Swapping side chains on a glutaredoxin minibinder

The target is a glutaredoxin from the Terrabacteria group: MKIEIYTTENCPYCRKAKLIFDSLSVDYNEIDVENEEQRQCMKSRAKGNYTVPQIFIGEDYIGGYDELKKLKDRGKLSKMLIE

The starting design is a 94-residue minibinder: DEEEEEEEEEEGGEGGRRRRLRRLKKKFRMMANMLIDLLEDPDLSEELAAEYKRLLIESMRFMANHGDASEETLRRSYQRFKRRFLRLLDAEDQ

In silico complex, binder last:
């Protein structure tokens, strides 16, 4: 299962999202949107959302940090990652 | 980490075996961390908490005692622990 996080430097919510995955020892691919091509790719994949972080797990668009945190707090993130 | 992708070149012999064993051990660690995270939930029922704790302790004990077991043994044991974990997660959704 591929996890992708679009991030930039000096992004507190990006750091928080990475900490969630780090605490579970789950690997993820970090994609830096200071590269304009990657920012446009993120915008297209995230249904026009322009802010970081934007998080994808497998083929599922999760959203930003708030959406990831909600998934974690409801116990659904672990189920999604272990399956 | 790209080492878990199926697109990686696999080496036969000891190199490929070592990589597969590392991935299996990482899966045990990931499951343990997920259990620890779930156990931090203050609203968790006492029954589910006990089951998660038992699963965590048993999986950690297995790795401490059998971490050098064959790839097949580690894989089968991981799948048994994983199935038990999935059943508990489904029970929590009820």

The site joins two stretches of the target, one around Leu24, Ser25 and Asp27, the other running from Lys72 to Glu83. It mixes nonpolar side chains (Leu24, Leu81, Ile82) with polar and charged ones, and the binder meets it with helices 1 and 3. Nothing here is measured: every structure and every effect on binding is a computed prediction.

1. Q: If we make Met34→Leu in the binder, do we lose affinity? A: No, predicted affinity holds. In helix 1, Met34 rests against the target's Ser78, Leu81 and Ile82. Leucine keeps those partners and adds Leu24, while binder Lys82 loses its hydrogen bond to the target backbone. A nonpolar side chain of similar size apparently serves about as well. The starting sequence remains the working design.

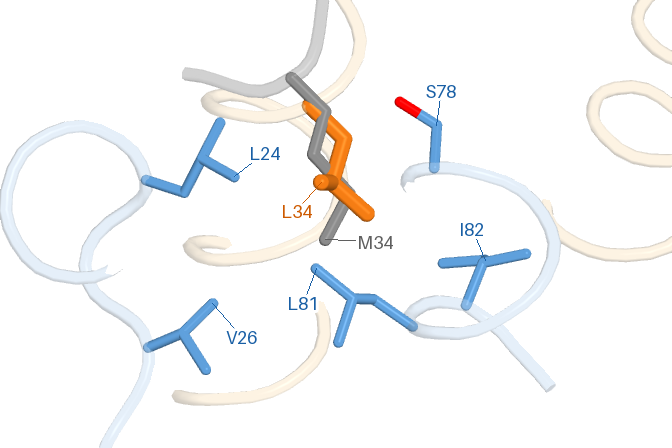
Met34→Leu beside target Leu24, Ser78, Leu81 and Ile82, with the old side chain gray, the new one orange and target residues blue. Dashes in these pictures mark polar contacts in a single prediction; the text follows the consensus of the predictions, so the two can differ.

2. Q: In what direction, if any, would Asp37→Trp move binding? A: Predicted binding stays put. This helix 1 aspartate touches target Leu24 and forms a salt bridge with Lys72. Tryptophan gives up the bridge but keeps Leu24, reaches the target's Arg74 and Leu77, and makes a backbone hydrogen bond with Arg74. Gains and losses may cancel, and the swap is not kept.

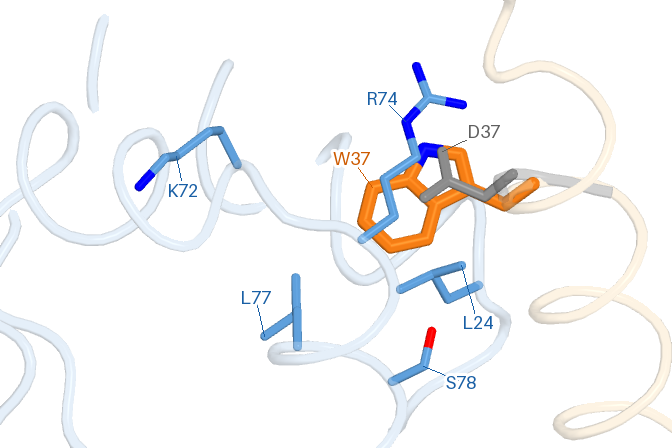
Asp37→Trp with target Leu24, Lys72, Arg74 and Leu77.

3. Q: Do Leu38→His and Tyr78→Arg undermine what the working design does well? A: No, they build on it, improving predicted binding. In helix 1, Leu38 only grazes target Gly75 and Ser78, whereas histidine settles against both and hydrogen-bonds to the serine. In helix 3, binder position 78 trades a faint touch on target Ile82 for a hydrogen bond to the backbone of Glu83. Either new bond could contribute, and both swaps enter the working design.

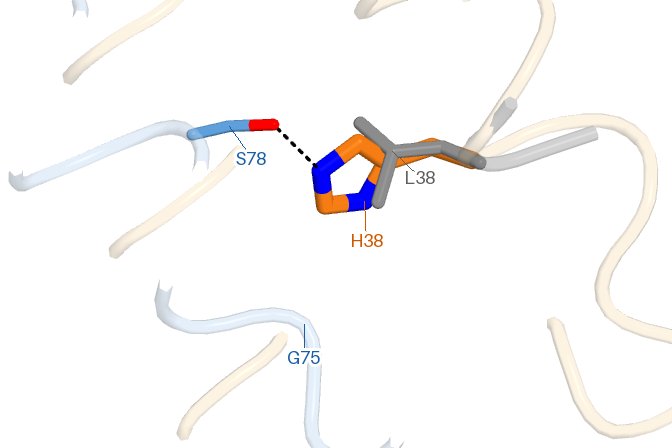
Leu38→His with target Gly75 and Ser78.

4. Q: True or false: with Leu89→Gln, the mutant binds less well than the working design? A: True, it is predicted to bind less well. Leu89, in helix 3, lies against target Ser78 and Lys79. Glutamine finds no lasting partner, and the binder sits differently. A polar amide is probably a poor substitute for leucine along the lysine's carbon chain. Leu89 stays.

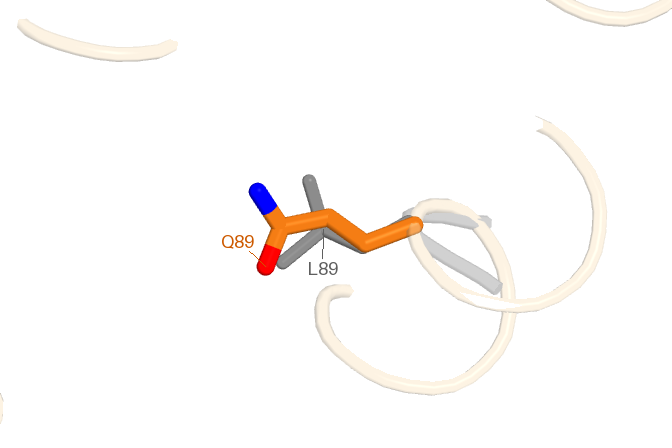
Leu89→Gln, with the old binder laid onto the new pose and no target residue near enough to draw.

5. Q: After Asp90→Gln, does the binder attach better than before? A: No, predicted attachment is far weaker. Asp90 in helix 3 pairs with the positive charge of target Lys79. Neutral glutamine cannot form that salt bridge, which may be why the mutant cannot be placed reliably on the target. The aspartate is retained.

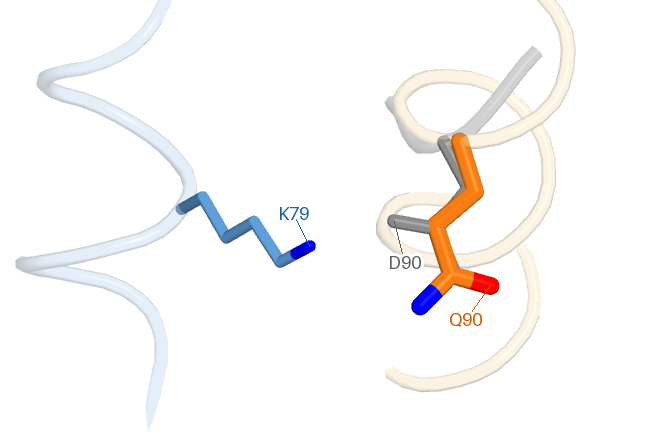
Asp90→Gln laid onto the earlier pose, with target Lys79.

6. Q: If we make Phe85→Leu, do we lose affinity? A: Yes, predicted affinity falls sharply. From helix 3, the phenylalanine ring covers target Ser78 and Ile82. With leucine, no convincing complex emerges. The smaller side chain is still nonpolar, so the ring's size or flat shape seems to matter. Phe85 stays.

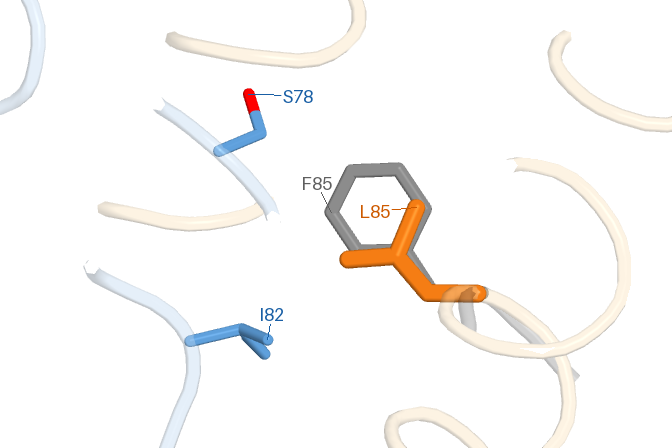
Phe85→Leu laid onto the earlier pose, with target Ser78 and Ile82.

7. Q: Which way, if any, would Lys27→Tyr with Leu89→Glu move binding? A: Steeply downward, in the prediction. Lys27 in helix 1 only brushes target Glu83, while Leu89 leans on Ser78 and Lys79. The mutant's placement is uncertain. Losing leucine fits the earlier glutamine result, but the blame cannot be divided between these swaps. Neither is kept.

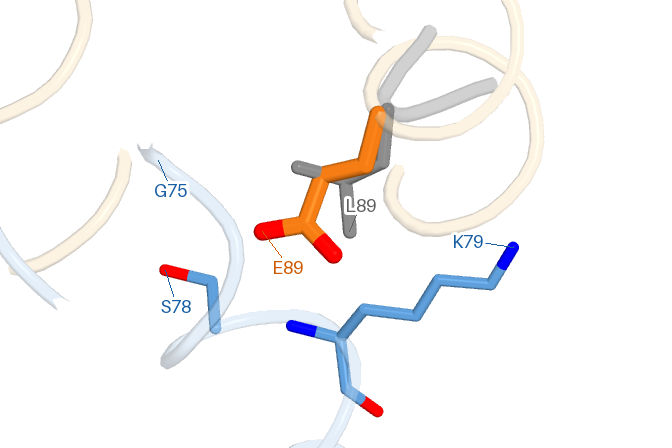
Leu89→Glu laid onto the earlier pose, with target Gly75, Ser78 and Lys79.

8. Q: Does Met34→Trp undermine the working design's hold on the target? A: Yes, it is predicted to undermine it badly. Methionine fits among target Ser78, Leu81 and Ile82, but the tryptophan mutant has no dependable bound arrangement. Since leucine is tolerated here, the large, rigid indole probably lacks room. Met34 remains.

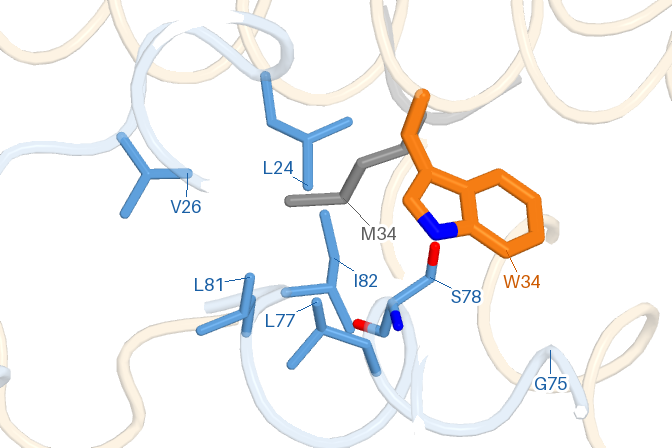
Met34→Trp laid onto the earlier pose, with target residues including Leu24, Ser78, Leu81 and Ile82.

9. Q: True or false: with Met30→Phe, the binder no longer binds as well? A: True, computed binding is much poorer. Met30 in helix 1 lies against Ser25 in a target loop. A stiff ring may follow that surface less easily than flexible methionine, although the mutant's position is too uncertain to tell. The swap is dropped.

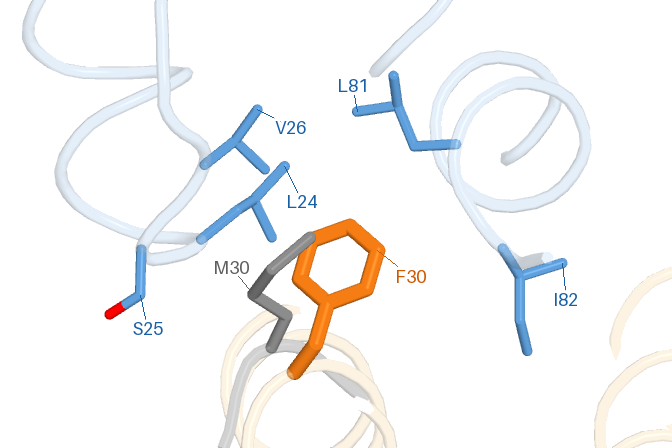
Met30→Phe with target Leu24, Ser25, Val26, Leu81 and Ile82.

10. Q: Does the binder attach better after Leu86→Gly? A: No, it is expected to attach far less well. Leu86 contacts target Ile82 from helix 3, and without it no clear docking position appears. Glycine removes the side chain and tends to loosen helices, either of which could explain the loss. The working design is unchanged.

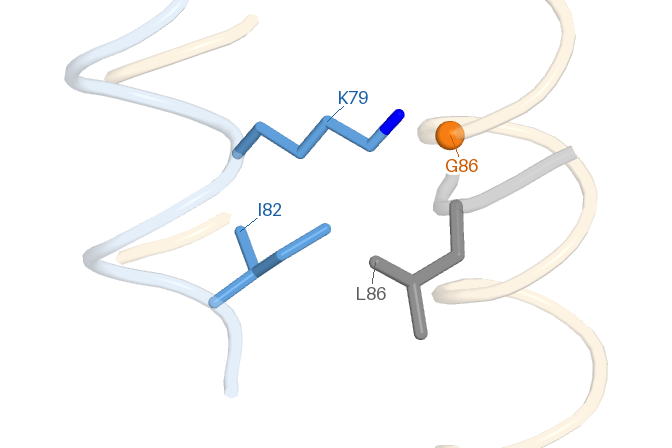
Leu86→Gly with target Lys79 and Ile82.

11. Q: If we make Asp37→Leu, do we lose affinity? A: No, we gain predicted affinity. Aspartate's touch on target Leu24 and salt bridge with Lys72 give way to leucine packing against that same lysine. Leucine favors helices and may suit the lysine's nonpolar stem, which the bulkier tryptophan does not engage. Leu37 joins the working design.

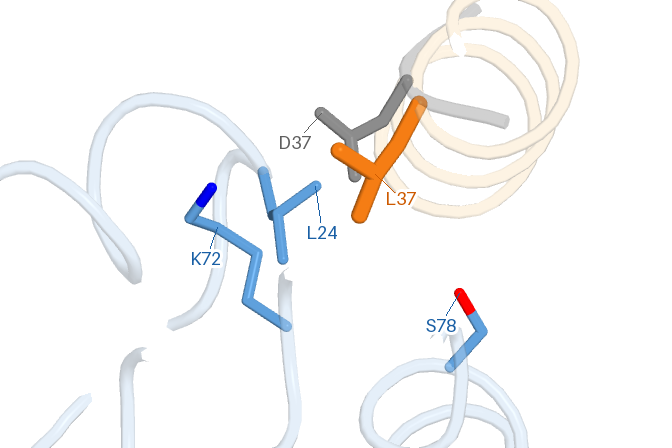
Asp37→Leu with target Leu24, Lys72 and Ser78.

12. Q: In what direction, if any, would Glu47→Asp move binding? A: Neither way; modelled binding is about the same. This helix 2 position has no persistent contact with the target before or after, and the swap preserves its charge. Glu47 stays.

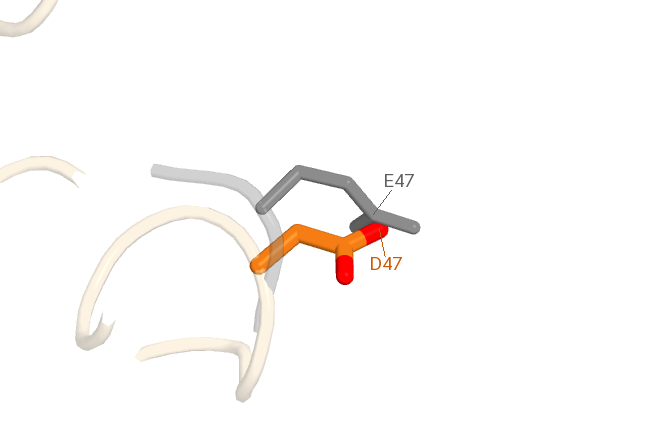
Glu47→Asp, with no target residue close enough to draw.

13. Q: Do Met30→Leu and Asp90→Thr undermine the working design? A: Yes, predicted binding weakens. Met30 now rests on target Ser25 and Val26, whereas leucine only skims Leu24, Val26 and Leu81. Threonine reduces the salt bridge with target Lys79 to a glancing touch. Other contacts come and go, including the loss of binder Asp93's bridge to target Lys76. Either swap could be responsible, and both are dropped.

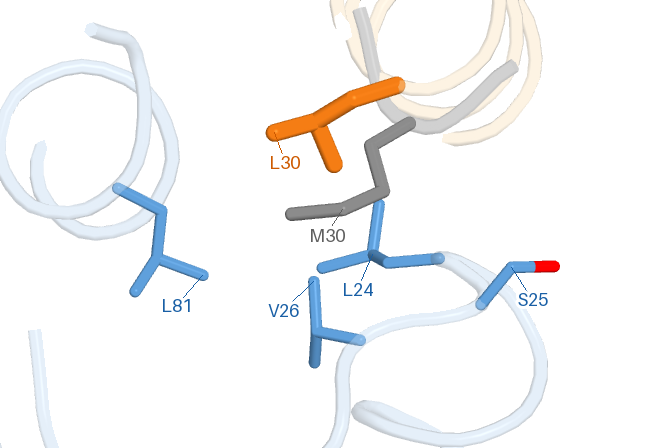
Met30→Leu with target Leu24, Ser25, Val26 and Leu81.

14. Q: True or false: with Leu86→Met, the mutant binds less well than the working design? A: False; it is predicted to bind better. The side chain's contact shifts from target Ile82 to Lys79. Binder Arg78 also regains its hydrogen bond to the target's Glu83 backbone, and binder Asp93 its salt bridge with Lys79. Methionine's flexibility may let helix 3 settle more comfortably. Met86 is carried forward.

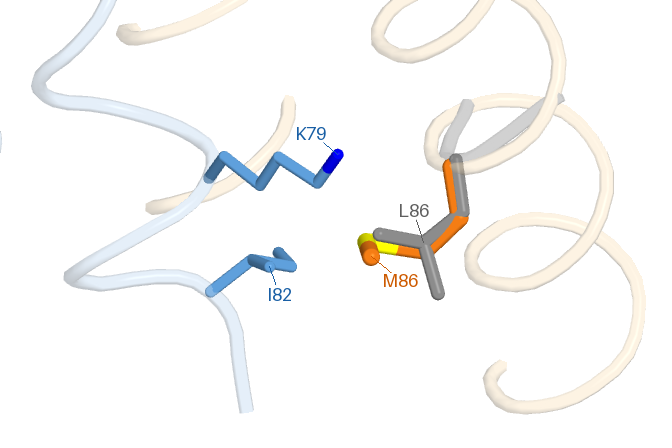
Leu86→Met with target Lys79 and Ile82.

15. Q: After Lys27→Glu, does the binder attach better than before? A: No, modelled attachment is far weaker. Lysine's light touch on target Glu83 disappears, binder Met31 and Met34 both lose target Ile82, and binder Arg78 loses its bond to the Glu83 backbone. Repulsion between the new glutamate and Glu83 could be displacing the end of the target chain. Lys27 stays.

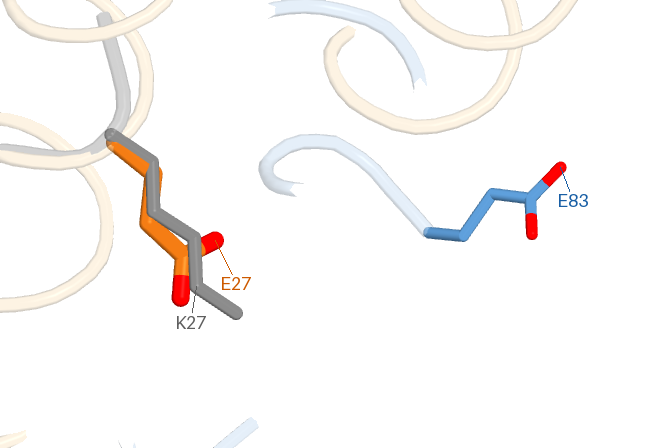
Lys27→Glu with target Glu83.

16. Q: If we make Leu21→His, do we lose affinity? A: No, computed affinity is essentially unchanged. Although position 21 belongs to helix 1, neither side chain makes sustained contact with the target, which probably explains the indifference. The working design keeps leucine.

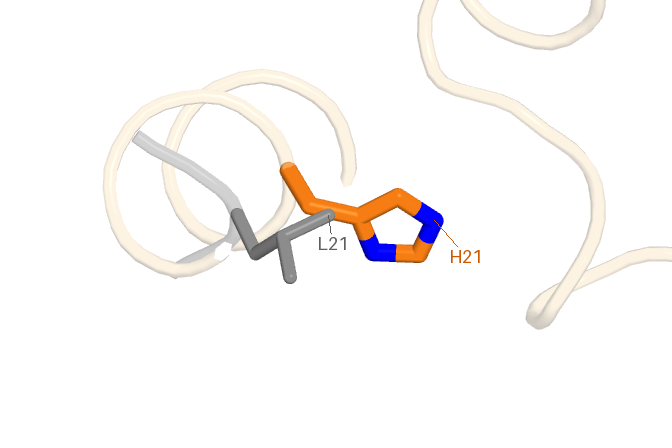
Leu21→His, with no target residue near enough to show.

17. Q: Which way, if any, would Arg78→Lys with Asp93→Ser move binding? A: Predicted binding drops a long way. In helix 3, Arg78 hydrogen-bonds to the target's Glu83 backbone, and Asp93 pairs with its Lys76 and Lys79. The mutant has no trustworthy placement. Lysine's shorter reach, serine's lack of charge or both might account for this. Neither swap is kept.

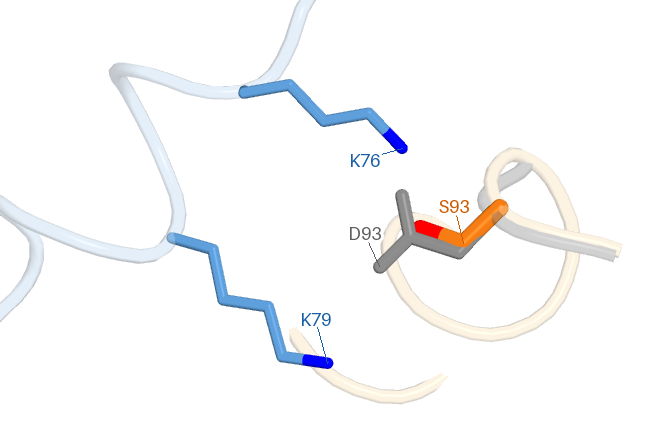
Asp93→Ser laid onto the earlier pose, with target Lys76 and Lys79.

18. Q: Do Asn33→Leu and Met86→Tyr undermine what the working design does well? A: Yes, severely, according to the prediction. Asn33 in helix 1 touches target Leu24 and hydrogen-bonds to Ser25, while Met86 lies against Lys79. Leucine's side chain cannot make that bond, and tyrosine may crowd the interface, but with paired swaps and no reliable complex the cause stays open. Both are discarded.

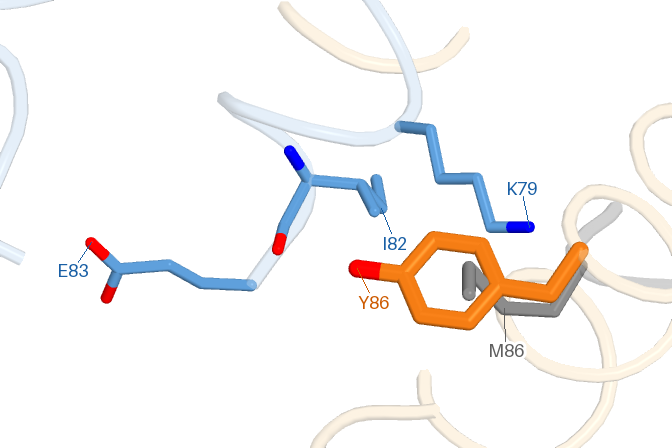
Met86→Tyr laid onto the earlier pose, with target Lys79, Ile82 and Glu83.

19. Q: True or false: with Asp41→Leu, the binder no longer binds as well? A: False; predicted binding improves. Asp41, in the loop after helix 1, has no regular partner on the target, whereas leucine rests against target Asp73. The swap adds packing and may also relieve repulsion between the two aspartates. Leu41 is kept.

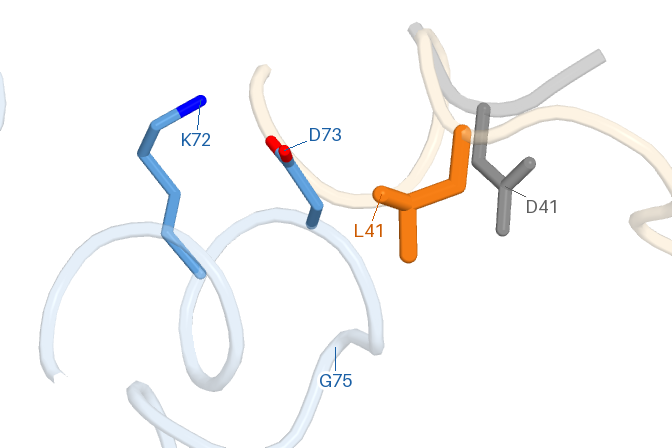
Asp41→Leu with target Lys72, Asp73 and Gly75.

The best design overall combines Asp37→Leu, Leu38→His, Asp41→Leu, Tyr78→Arg and Leu86→Met. It is predicted to bind far better than the start, with a confidently modelled interface.

Its sequence is: DEEEEEEEEEEGGEGGRRRRLRRLKKKFRMMANMLILHLELPDLSEELAAEYKRLLIESMRFMANHGDASEETLRRSRQRFKRRFMRLLDAEDQ

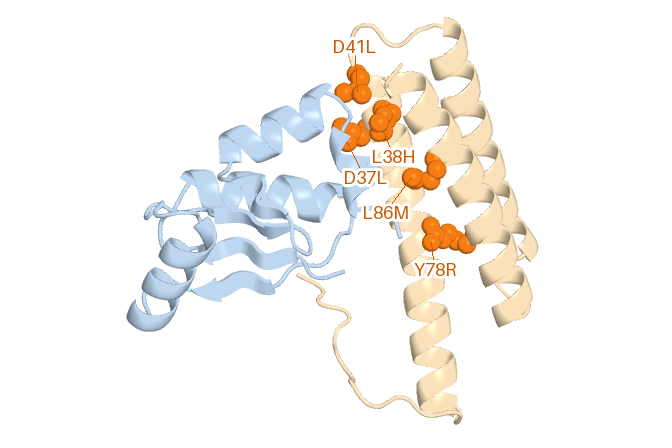
The whole final complex, with the target pale blue, the binder pale orange and side chains that differ from the start as orange spheres.

So what does this target want from a binder? Along helix 1, the predictions favor medium-sized nonpolar side chains: Met30 on target Ser25, Met31 on Ile82, Met34 among Ser78, Leu81 and Ile82, and Leu37 against Leu24 and Lys72. Binder Leu41 extends that surface to target Asp73. On helix 3, they favor the ring of Phe85 over target Ser78 and Ile82, with flexible Met86 and nonpolar Leu89 against target Lys79.

Around this packing, the favored design places binder Lys26 opposite target Asp27, Asp90 opposite Lys79, and Asp93 opposite Lys76 and Lys79. Its Asn33, His38 and Arg78 hydrogen-bond to the target's Ser25, Ser78 and Glu83 backbone, respectively. Of these polar positions, only Asp90 is tested alone.

The predictions argue against bulky rings at binder positions 30 and 34, a smaller side chain at 85, glycine at 86, a polar residue at 89, losing the charge at 90, and an acid at 27 near target Glu83.